Student: The target is a bacterial thioredoxin family protein: MVKIEVLGTGCKKCEALTEAAKTAVESLGLDGQIEKITAISEITKRGVMLTPALAVNGAVVVQGKVPDVDDLCALIKKASEK

The starting antibody Fv, with heavy (HC) and light (LC) chains each numbered sequentially, is: VH: QVQLVQSGAEVKKPGSSVKVSCKASGGIDSDLIISWVRQAPGQGLEWMGWIIVSDGYANYAQKFQGRVIITADESSNTAYMELNSLKSEDTAVYYCAKNEWIPDDENDEVYIAVLTIWGQGTMVTVSS VL: DIVLTQTPLSLPVSLGDQASISCRSSQSLQDSNGVTLLHWYLQKPGQSPKLLIYKVSNRFSGVPDRFSGSGSGTDFTLKISRVEAEDLGVYFCSQENDGLRYTFGAGTKLELK

Structure prediction before any mutation:
Amino acid sequence: MVKIEVLGTGCKKCEALTEAAKTAVESLGLDGQIEKITAISEITKRGVMLTPALAVNGAVVVQGKVPDVDDLCALIKKASEK
Amino acid sequence: QVQLVQSGAEVKKPGSSVKVSCKASGGIDSDLIISWVRQAPGQGLEWMGWIIVSDGYANYAQKFQGRVIITADESSNTAYMELNSLKSEDTAVYYCAKNEWIPDDENDEVYIAVLTIWGQGTMVTVSS
Amino acid sequence: DIVLTQTPLSLPVSLGDQASISCRSSQSLQDSNGVTLLHWYLQKPGQSPKLLIYKVSNRFSGVPDRFSGSGSGTDFTLKISRVEAEDLGVYFCSQENDGLRYTFGAGTKLELK
Repeated sequence: MVKIEVLGTGCKKCEALTEAAKTAVESLGLDGQIEKITAISEITKRGVMLTPALAVNGAVVVQGKVPDVDDLCALIKKASEK
Repeated sequence: QVQLVQSGAEVKKPGSSVKVSCKASGGIDSDLIISWVRQAPGQGLEWMGWIIVSDGYANYAQKFQGRVIITADESSNTAYMELNSLKSEDTAVYYCAKNEWIPDDENDEVYIAVLTIWGQGTMVTVSS
Repeated sequence: DIVLTQTPLSLPVSLGDQASISCRSSQSLQDSNGVTLLHWYLQKPGQSPKLLIYKVSNRFSGVPDRFSGSGSGTDFTLKISRVEAEDLGVYFCSQENDGLRYTFGAGTKLELK
């Protein structure tokens, strides 16, 4: 199981990143859990400086943008293999 | 709007410690994250660390690890910076500053954490 | 650790001059996503620092459009198109890395000739 966290205030880009992450996890055939993190304290502890952000198993792999699904697949796959 | 008010100036002897307070007031609508930054006379700025006031989680600059203790009291929205084993080189103005999430472009869909609100500073003089 | 080197350390000007301040980092500030978290602060005499420019080129609220930031990688510039008396003071560049960790340049003092 891969743990995916979407970090941010729940804005339109945060929702877009969540949907892109769902699509990427499905495309990779991974058993993944996606959680939204909206508390500033928890976002800060993960080292995030721009929102929206996405973390894979605790490691931030993107912040401040919503990659297209292909790029996000590559990021999630690389982070999940560590 | 949030305002940061710091404790008054201090004169200390070498080898002693100092504890500076930073009280936040006003429209606090999210978790309060306070950084400490110092400035020696005629010098630049040095970041020392930050704290999440709500739970006391702190992060320190490597230079200050082991000498600085940053704490907070959530009930009063106050952060503290304690610097131990003072030397003359520690003579500086000590600022607290709040991290604030601001839009990084015109569409307001991306937010960035930056130091926007600063306290008035606290002069700490270390002299024998 | 990342070192930010500012030049010049002192910049004498006349009011109305264009001013240009350089900040060079010891390594690229661009992360793997192409994001560069370089900021500029102004500290007027006797005051606390104030945010001027964030993320290389974005003016903070209330900052006049005579201020502009540019650069990429390791080389960054703050320009003032026409210096006014209220612009005098010390300018600092700063960068953020991993978990809101900041470093600052040594500052550039903008002062009257």

Tutor: All structures and outcomes here are computed, and none has been checked by experiment.

Student: What does LC N33D do?

Tutor: LC Asn33, in CDR-L1, rests against target Val62 and hydrogen-bonds to Lys65 through its backbone. The replacement is predicted to be harmless, but is not kept. Aspartate forms a salt bridge with Lys65 while giving up both earlier contacts, so gain and loss may cancel.

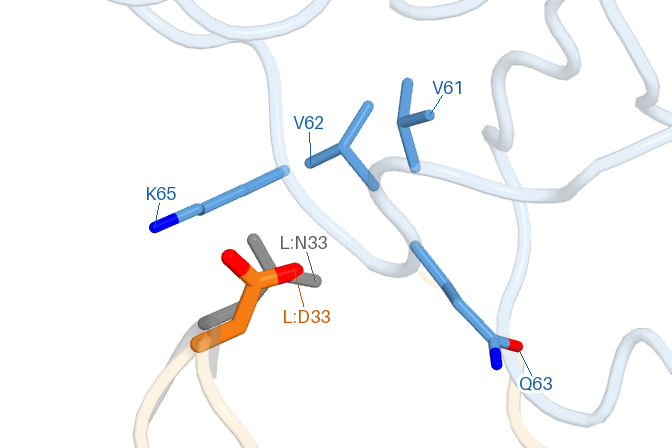
LC N33D beside target Val61, Val62, Gln63 and Lys65, with the old side chain gray, the new one orange and the target blue. Only one of the repeated predictions is pictured each time, with dashes for its possible hydrogen bonds; the text follows the consensus of the predictions, so the two can differ.

Student: And HC S30N?

Tutor: HC Ser30, in CDR-H1, only grazes target Ile40. The design ranks about level with the parent, which stays. Asparagine finds no lasting contact, suggesting a peripheral position. Elsewhere, HC Asp105 gains a salt bridge to target Lys13 as HC Glu109 loses its hydrogen bonds.

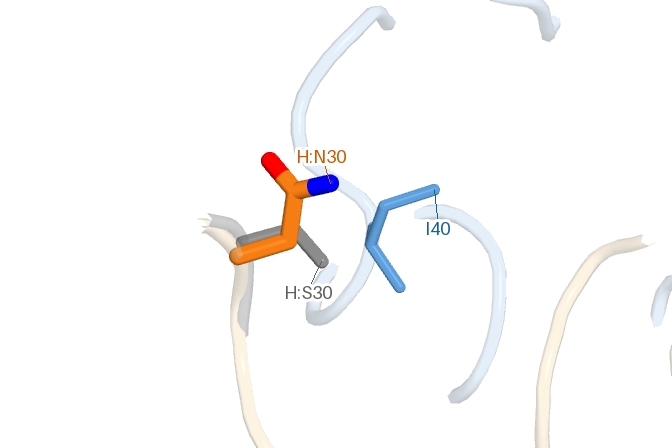
HC S30N near target Ile40.

Student: What about HC D55H together with LC G99Q?

Tutor: HC Asp55, in CDR-H2, pairs with target Lys45, though it lies near the like-charged Glu42. LC Gly99, in CDR-L3, makes a backbone hydrogen bond with target Gly47. Predicted affinity decreases sharply, and the pair is dropped. The complex cannot be modelled reliably, so new contacts are unknown. Losing the salt bridge or the glycine's flexibility could each be responsible.

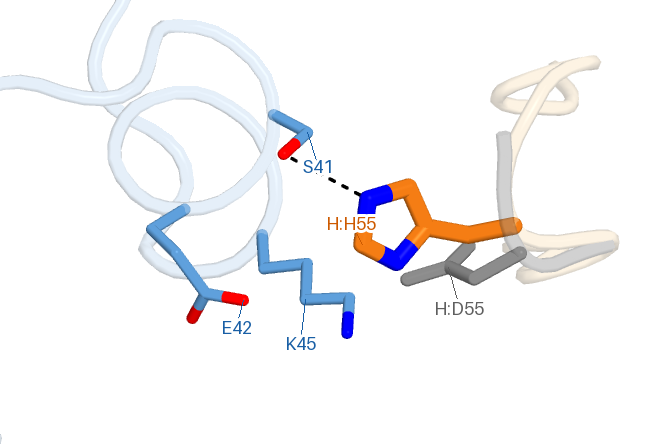
HC D55H with target Ser41, Glu42 and Lys45.

Student: How does HC A113I fare?

Tutor: HC Ala113, in CDR-H3, bonds backbone to backbone with target Met49. This design ranks higher and becomes the parent. Isoleucine keeps the bond and also packs against the methionine, probably burying greasy surface that alanine is too short to reach.

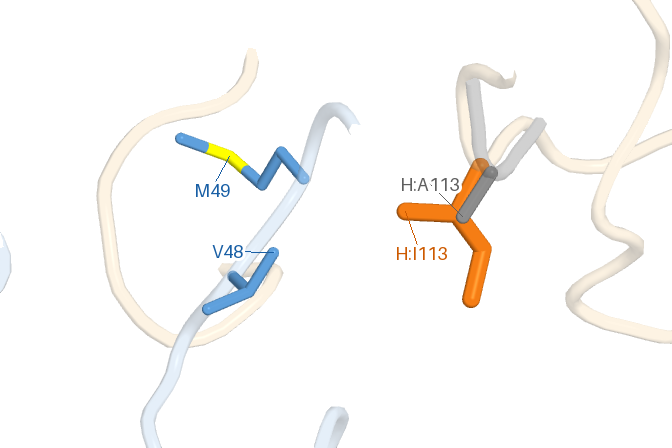
HC A113I with target Val48 and Met49.

Student: What happens with LC V35N?

Tutor: LC Val35, in CDR-L1, leans on target Leu50. The replacement is predicted to improve binding and is carried forward. Asparagine still touches Leu50 and adds a hydrogen bond to the backbone of target Gln63. LC Asn33 now bonds to the target's Val61 and Gln63 backbone, and the HC Asp108 backbone to target Lys13. A polar side chain seems to suit this spot, where the target's strand offers backbone partners.

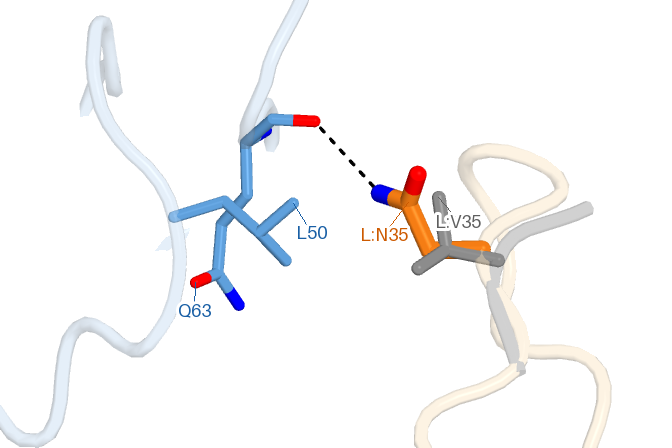
LC V35N with target Leu50 and Gln63.

Student: And HC I113W?

Tutor: HC Ile113 has both its backbone bond and its packing with target Met49. The predicted effect is strongly negative, so isoleucine stays. Tryptophan retains both and reaches target Ile40, but HC Asp108 and Glu109 lose their hydrogen bonds to the target's Lys12 and Lys13 region. The bulky ring may push CDR-H3 out of place.

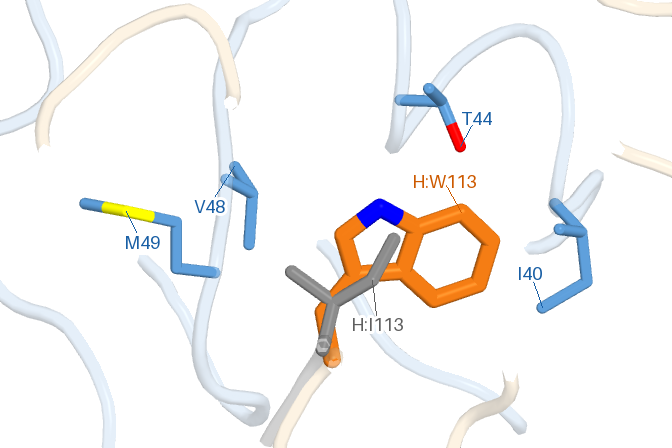
HC I113W among target Ile40, Thr44, Val48 and Met49.

Student: What about HC W101I with LC N33S?

Tutor: HC Trp101, in CDR-H3, nestles among target Ile40, Ile43, Val48, Met49, Leu50 and Thr51. LC Asn33 touches target Val62 and hydrogen-bonds with Val61, Gln63 and Lys65. The design ranks lower and is set aside. Isoleucine reaches only Ile40, while serine keeps just the Gln63 and Lys65 bonds. Uncovering that hydrophobic patch is a plausible cost, but the two effects cannot be separated.

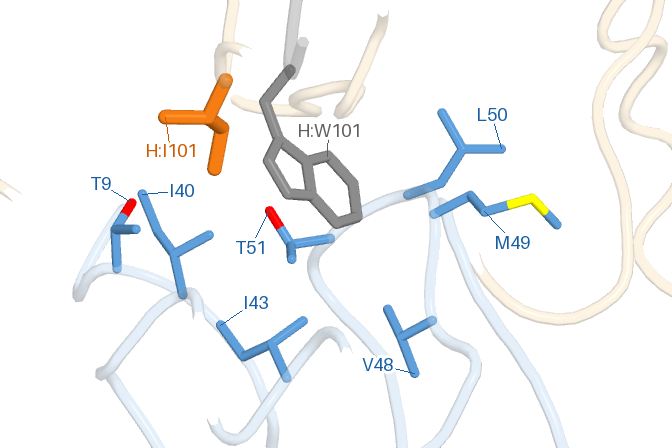
HC W101I with target Ile40, Ile43, Val48, Met49, Leu50 and Thr51.

Student: What does HC E109L do?

Tutor: HC Glu109, in CDR-H3, lies against target Cys11, Lys12 and Lys13, accepting hydrogen bonds from both lysines' backbones. Leucine is predicted to impair binding and is not adopted. It touches only Lys13. This positively charged spot probably prefers an acidic side chain to a greasy one.

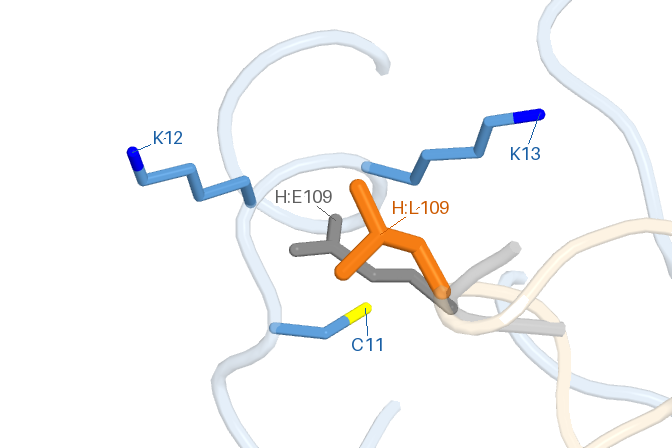
HC E109L with target Cys11, Lys12 and Lys13.

Student: And HC I52F?

Tutor: HC Ile52, in CDR-H2, sits against Ser41, Thr44 and Lys45 on a target helix. The design ranks far lower, leaving the parent in place. Phenylalanine loses Thr44, and HC Asp31 loses its bond to the Ser41 backbone. Although HC Trp101 gains a bond to Thr44, the larger ring probably disturbs the fit along the helix.

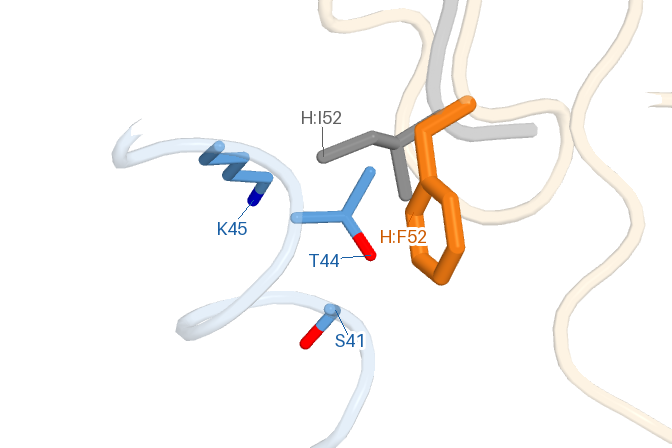
HC I52F with target Ser41, Thr44 and Lys45.

Student: How about HC Y57G?

Tutor: HC Tyr57, also in CDR-H2, lies along target Lys45. Predicted affinity decreases, so tyrosine remains. Glycine makes no stable contact, and several hydrogen bonds disappear elsewhere. The ring likely helps by covering the lysine's hydrocarbon stem.

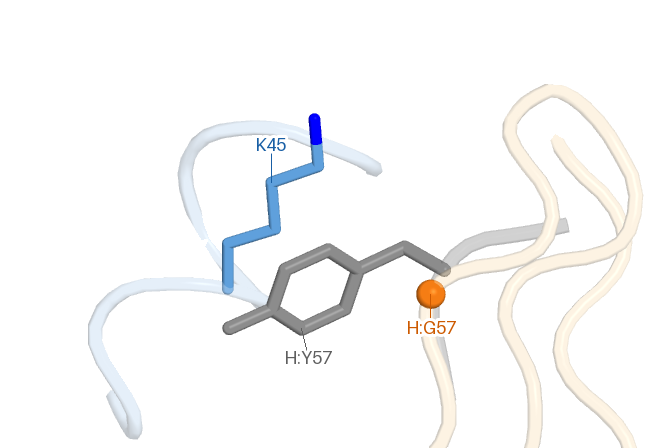
HC Y57G beside target Lys45.

Student: What comes of LC N33W?

Tutor: LC Asn33 has its hydrogen bonds with target Val61, Gln63 and Lys65. The replacement is predicted to be harmful and is discarded. Tryptophan packs against Val61 and Val62 but makes none of those bonds, suggesting that hydrophobic contact here does not repay the lost polar ones.

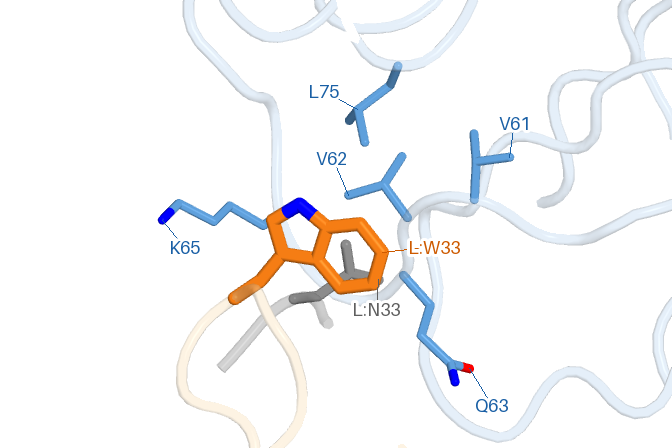
LC N33W with target Val61, Val62, Gln63, Lys65 and Leu75.

Student: And LC E96V?

Tutor: LC Glu96, in CDR-L3, touches target Met49. The predicted effect is neutral, and the parent is unchanged. Valine also touches Met49, while LC Leu100 loses its contacts with target Gly47 and Met49. The charge at this position appears dispensable.

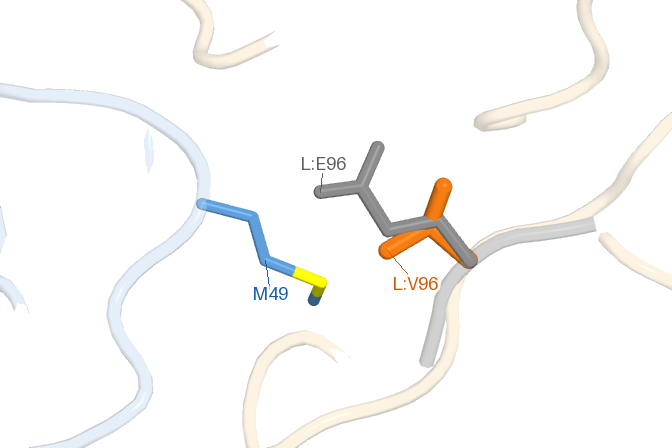
LC E96V beside target Met49.

Student: What about HC Y57W?

Tutor: The parent's HC Tyr57 covers target Lys45. With tryptophan the design ranks lower and is not kept. The new ring still meets Lys45, but HC Asp108 loses its bond to target Lys13, and HC Val110 its contact with target Gly64. The local contacts do not explain the drop.

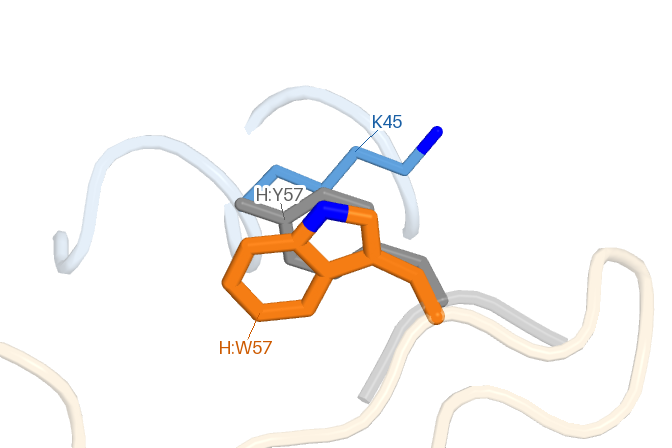
HC Y57W beside target Lys45.

Student: How does LC N35Y do?

Tutor: LC Asn35 touches target Leu50 and bonds to the Gln63 backbone. Predicted affinity is essentially unchanged, so asparagine stays. Tyrosine packs against Leu50 and Gly64 and bonds to the Gly64 backbone instead. Both residues combine Leu50 contact with a backbone partner, which may be what valine lacks.

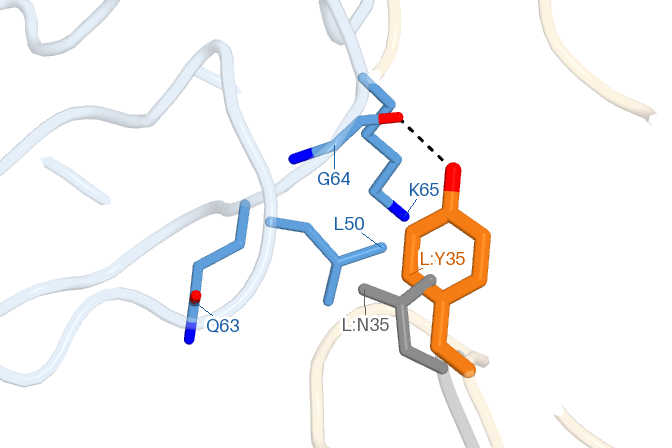
LC N35Y with target Leu50, Gln63, Gly64 and Lys65.

Student: And LC N35G combined with LC G99K?

Tutor: LC Asn35 engages target Leu50 and Gln63, and LC Gly99 has its backbone bond to target Gly47. Together the replacements are predicted to impair binding, and neither is retained. The new glycine hardly reaches Leu50 and loses Gln63, as does LC Asn33. Lysine touches Gly47 without the bond. Either replacement could account for the decline.

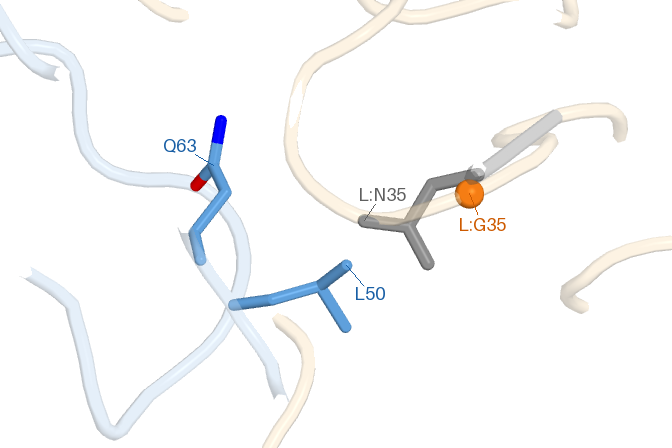
LC N35G with target Leu50 and Gln63.

Student: What about HC D31N with HC E109D?

Tutor: HC Asp31, in CDR-H1, touches target Ile40 and bonds to the Ser41 backbone. HC Glu109 contacts target Cys11 and bonds to the Lys12 and Lys13 backbone. Predicted affinity increases, making this the new parent. Asn31 keeps only Ile40, and Asp109 rests against Cys11 and Lys13 without those hydrogen bonds. The contacts do not explain the gain, and neither replacement can be credited alone. The acid near the lysines is preserved, and may matter more than the bonds.

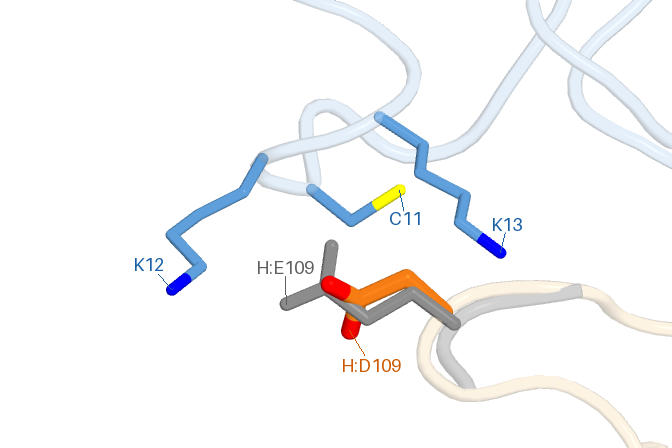
HC E109D with target Cys11, Lys12 and Lys13.

Student: What does HC I113R do?

Tutor: HC Ile113 still packs against target Met49 and bonds to its backbone. Arginine is predicted to be very harmful and is rejected. It keeps both contacts, so these do not reveal the cause. Placing a long, charged side chain in hydrophobic surroundings is a likely penalty.

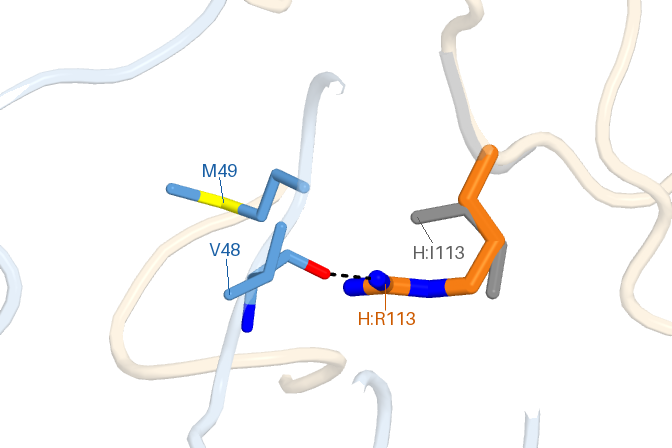
HC I113R with target Val48 and Met49.

Student: And HC D108P?

Tutor: HC Asp108, in CDR-H3, hydrogen-bonds to target Lys13 through its backbone. The design ranks about the same, and aspartate stays. Proline preserves the bond, so the side chain probably contributes little.

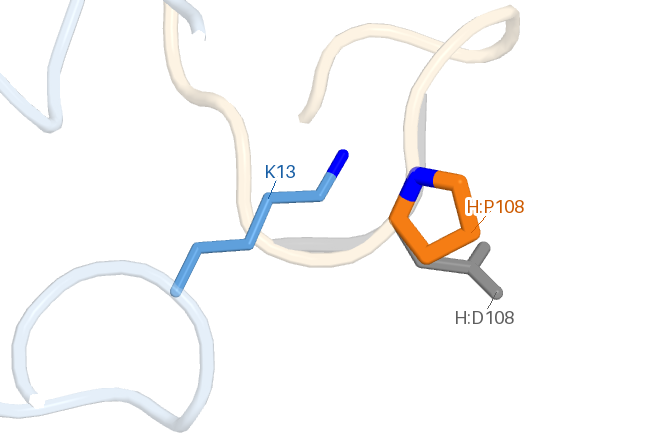
HC D108P beside target Lys13.

Student: Which design is best overall?

Tutor: The one carrying HC D31N, HC E109D, HC A113I and LC V35N. It ranks far higher than the start, and its interface is modelled with confidence: VH: QVQLVQSGAEVKKPGSSVKVSCKASGGIDSNLIISWVRQAPGQGLEWMGWIIVSDGYANYAQKFQGRVIITADESSNTAYMELNSLKSEDTAVYYCAKNEWIPDDENDDVYIIVLTIWGQGTMVTVSS VL: DIVLTQTPLSLPVSLGDQASISCRSSQSLQDSNGNTLLHWYLQKPGQSPKLLIYKVSNRFSGVPDRFSGSGSGTDFTLKISRVEAEDLGVYFCSQENDGLRYTFGAGTKLELK

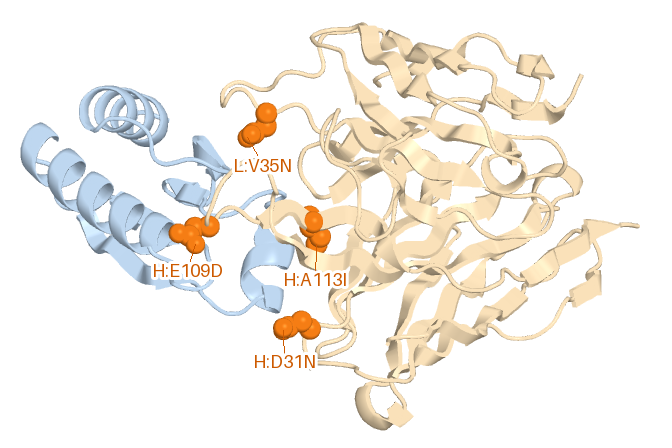
The final complex, with the target pale blue, the binder pale orange and side chains that differ from the start as orange spheres.

Student: So what does this target want from a binder?

Tutor: The predictions favor hydrophobic cover around the target's Met49 and Leu50 loop. HC Trp101 spans the patch, and HC Ile112 and LC Leu37 add packing. HC position 113 does best with a medium, nonpolar side chain such as isoleucine. Backbone bonds from HC Tyr111, HC Ile113 and LC Gly99 hold the same loop.

Along the target helix, they favor compact HC Ile52, with HC Tyr57 over Lys45 and the HC Asp55 salt bridge retained. Near target Lys13, they favor an acid at HC position 109. By the target's Val61 to Lys65 stretch, they favor a small polar residue at LC position 33, and one at LC position 35 that both touches Leu50 and bonds to the target's backbone.

They disfavor tryptophan or arginine at HC 113, phenylalanine at HC 52, glycine or tryptophan at HC 57, leucine at HC 109 and tryptophan at LC 33. Replacing HC Trp101, HC Asp55 or LC Gly99 also looks risky, though each is changed only as part of a pair.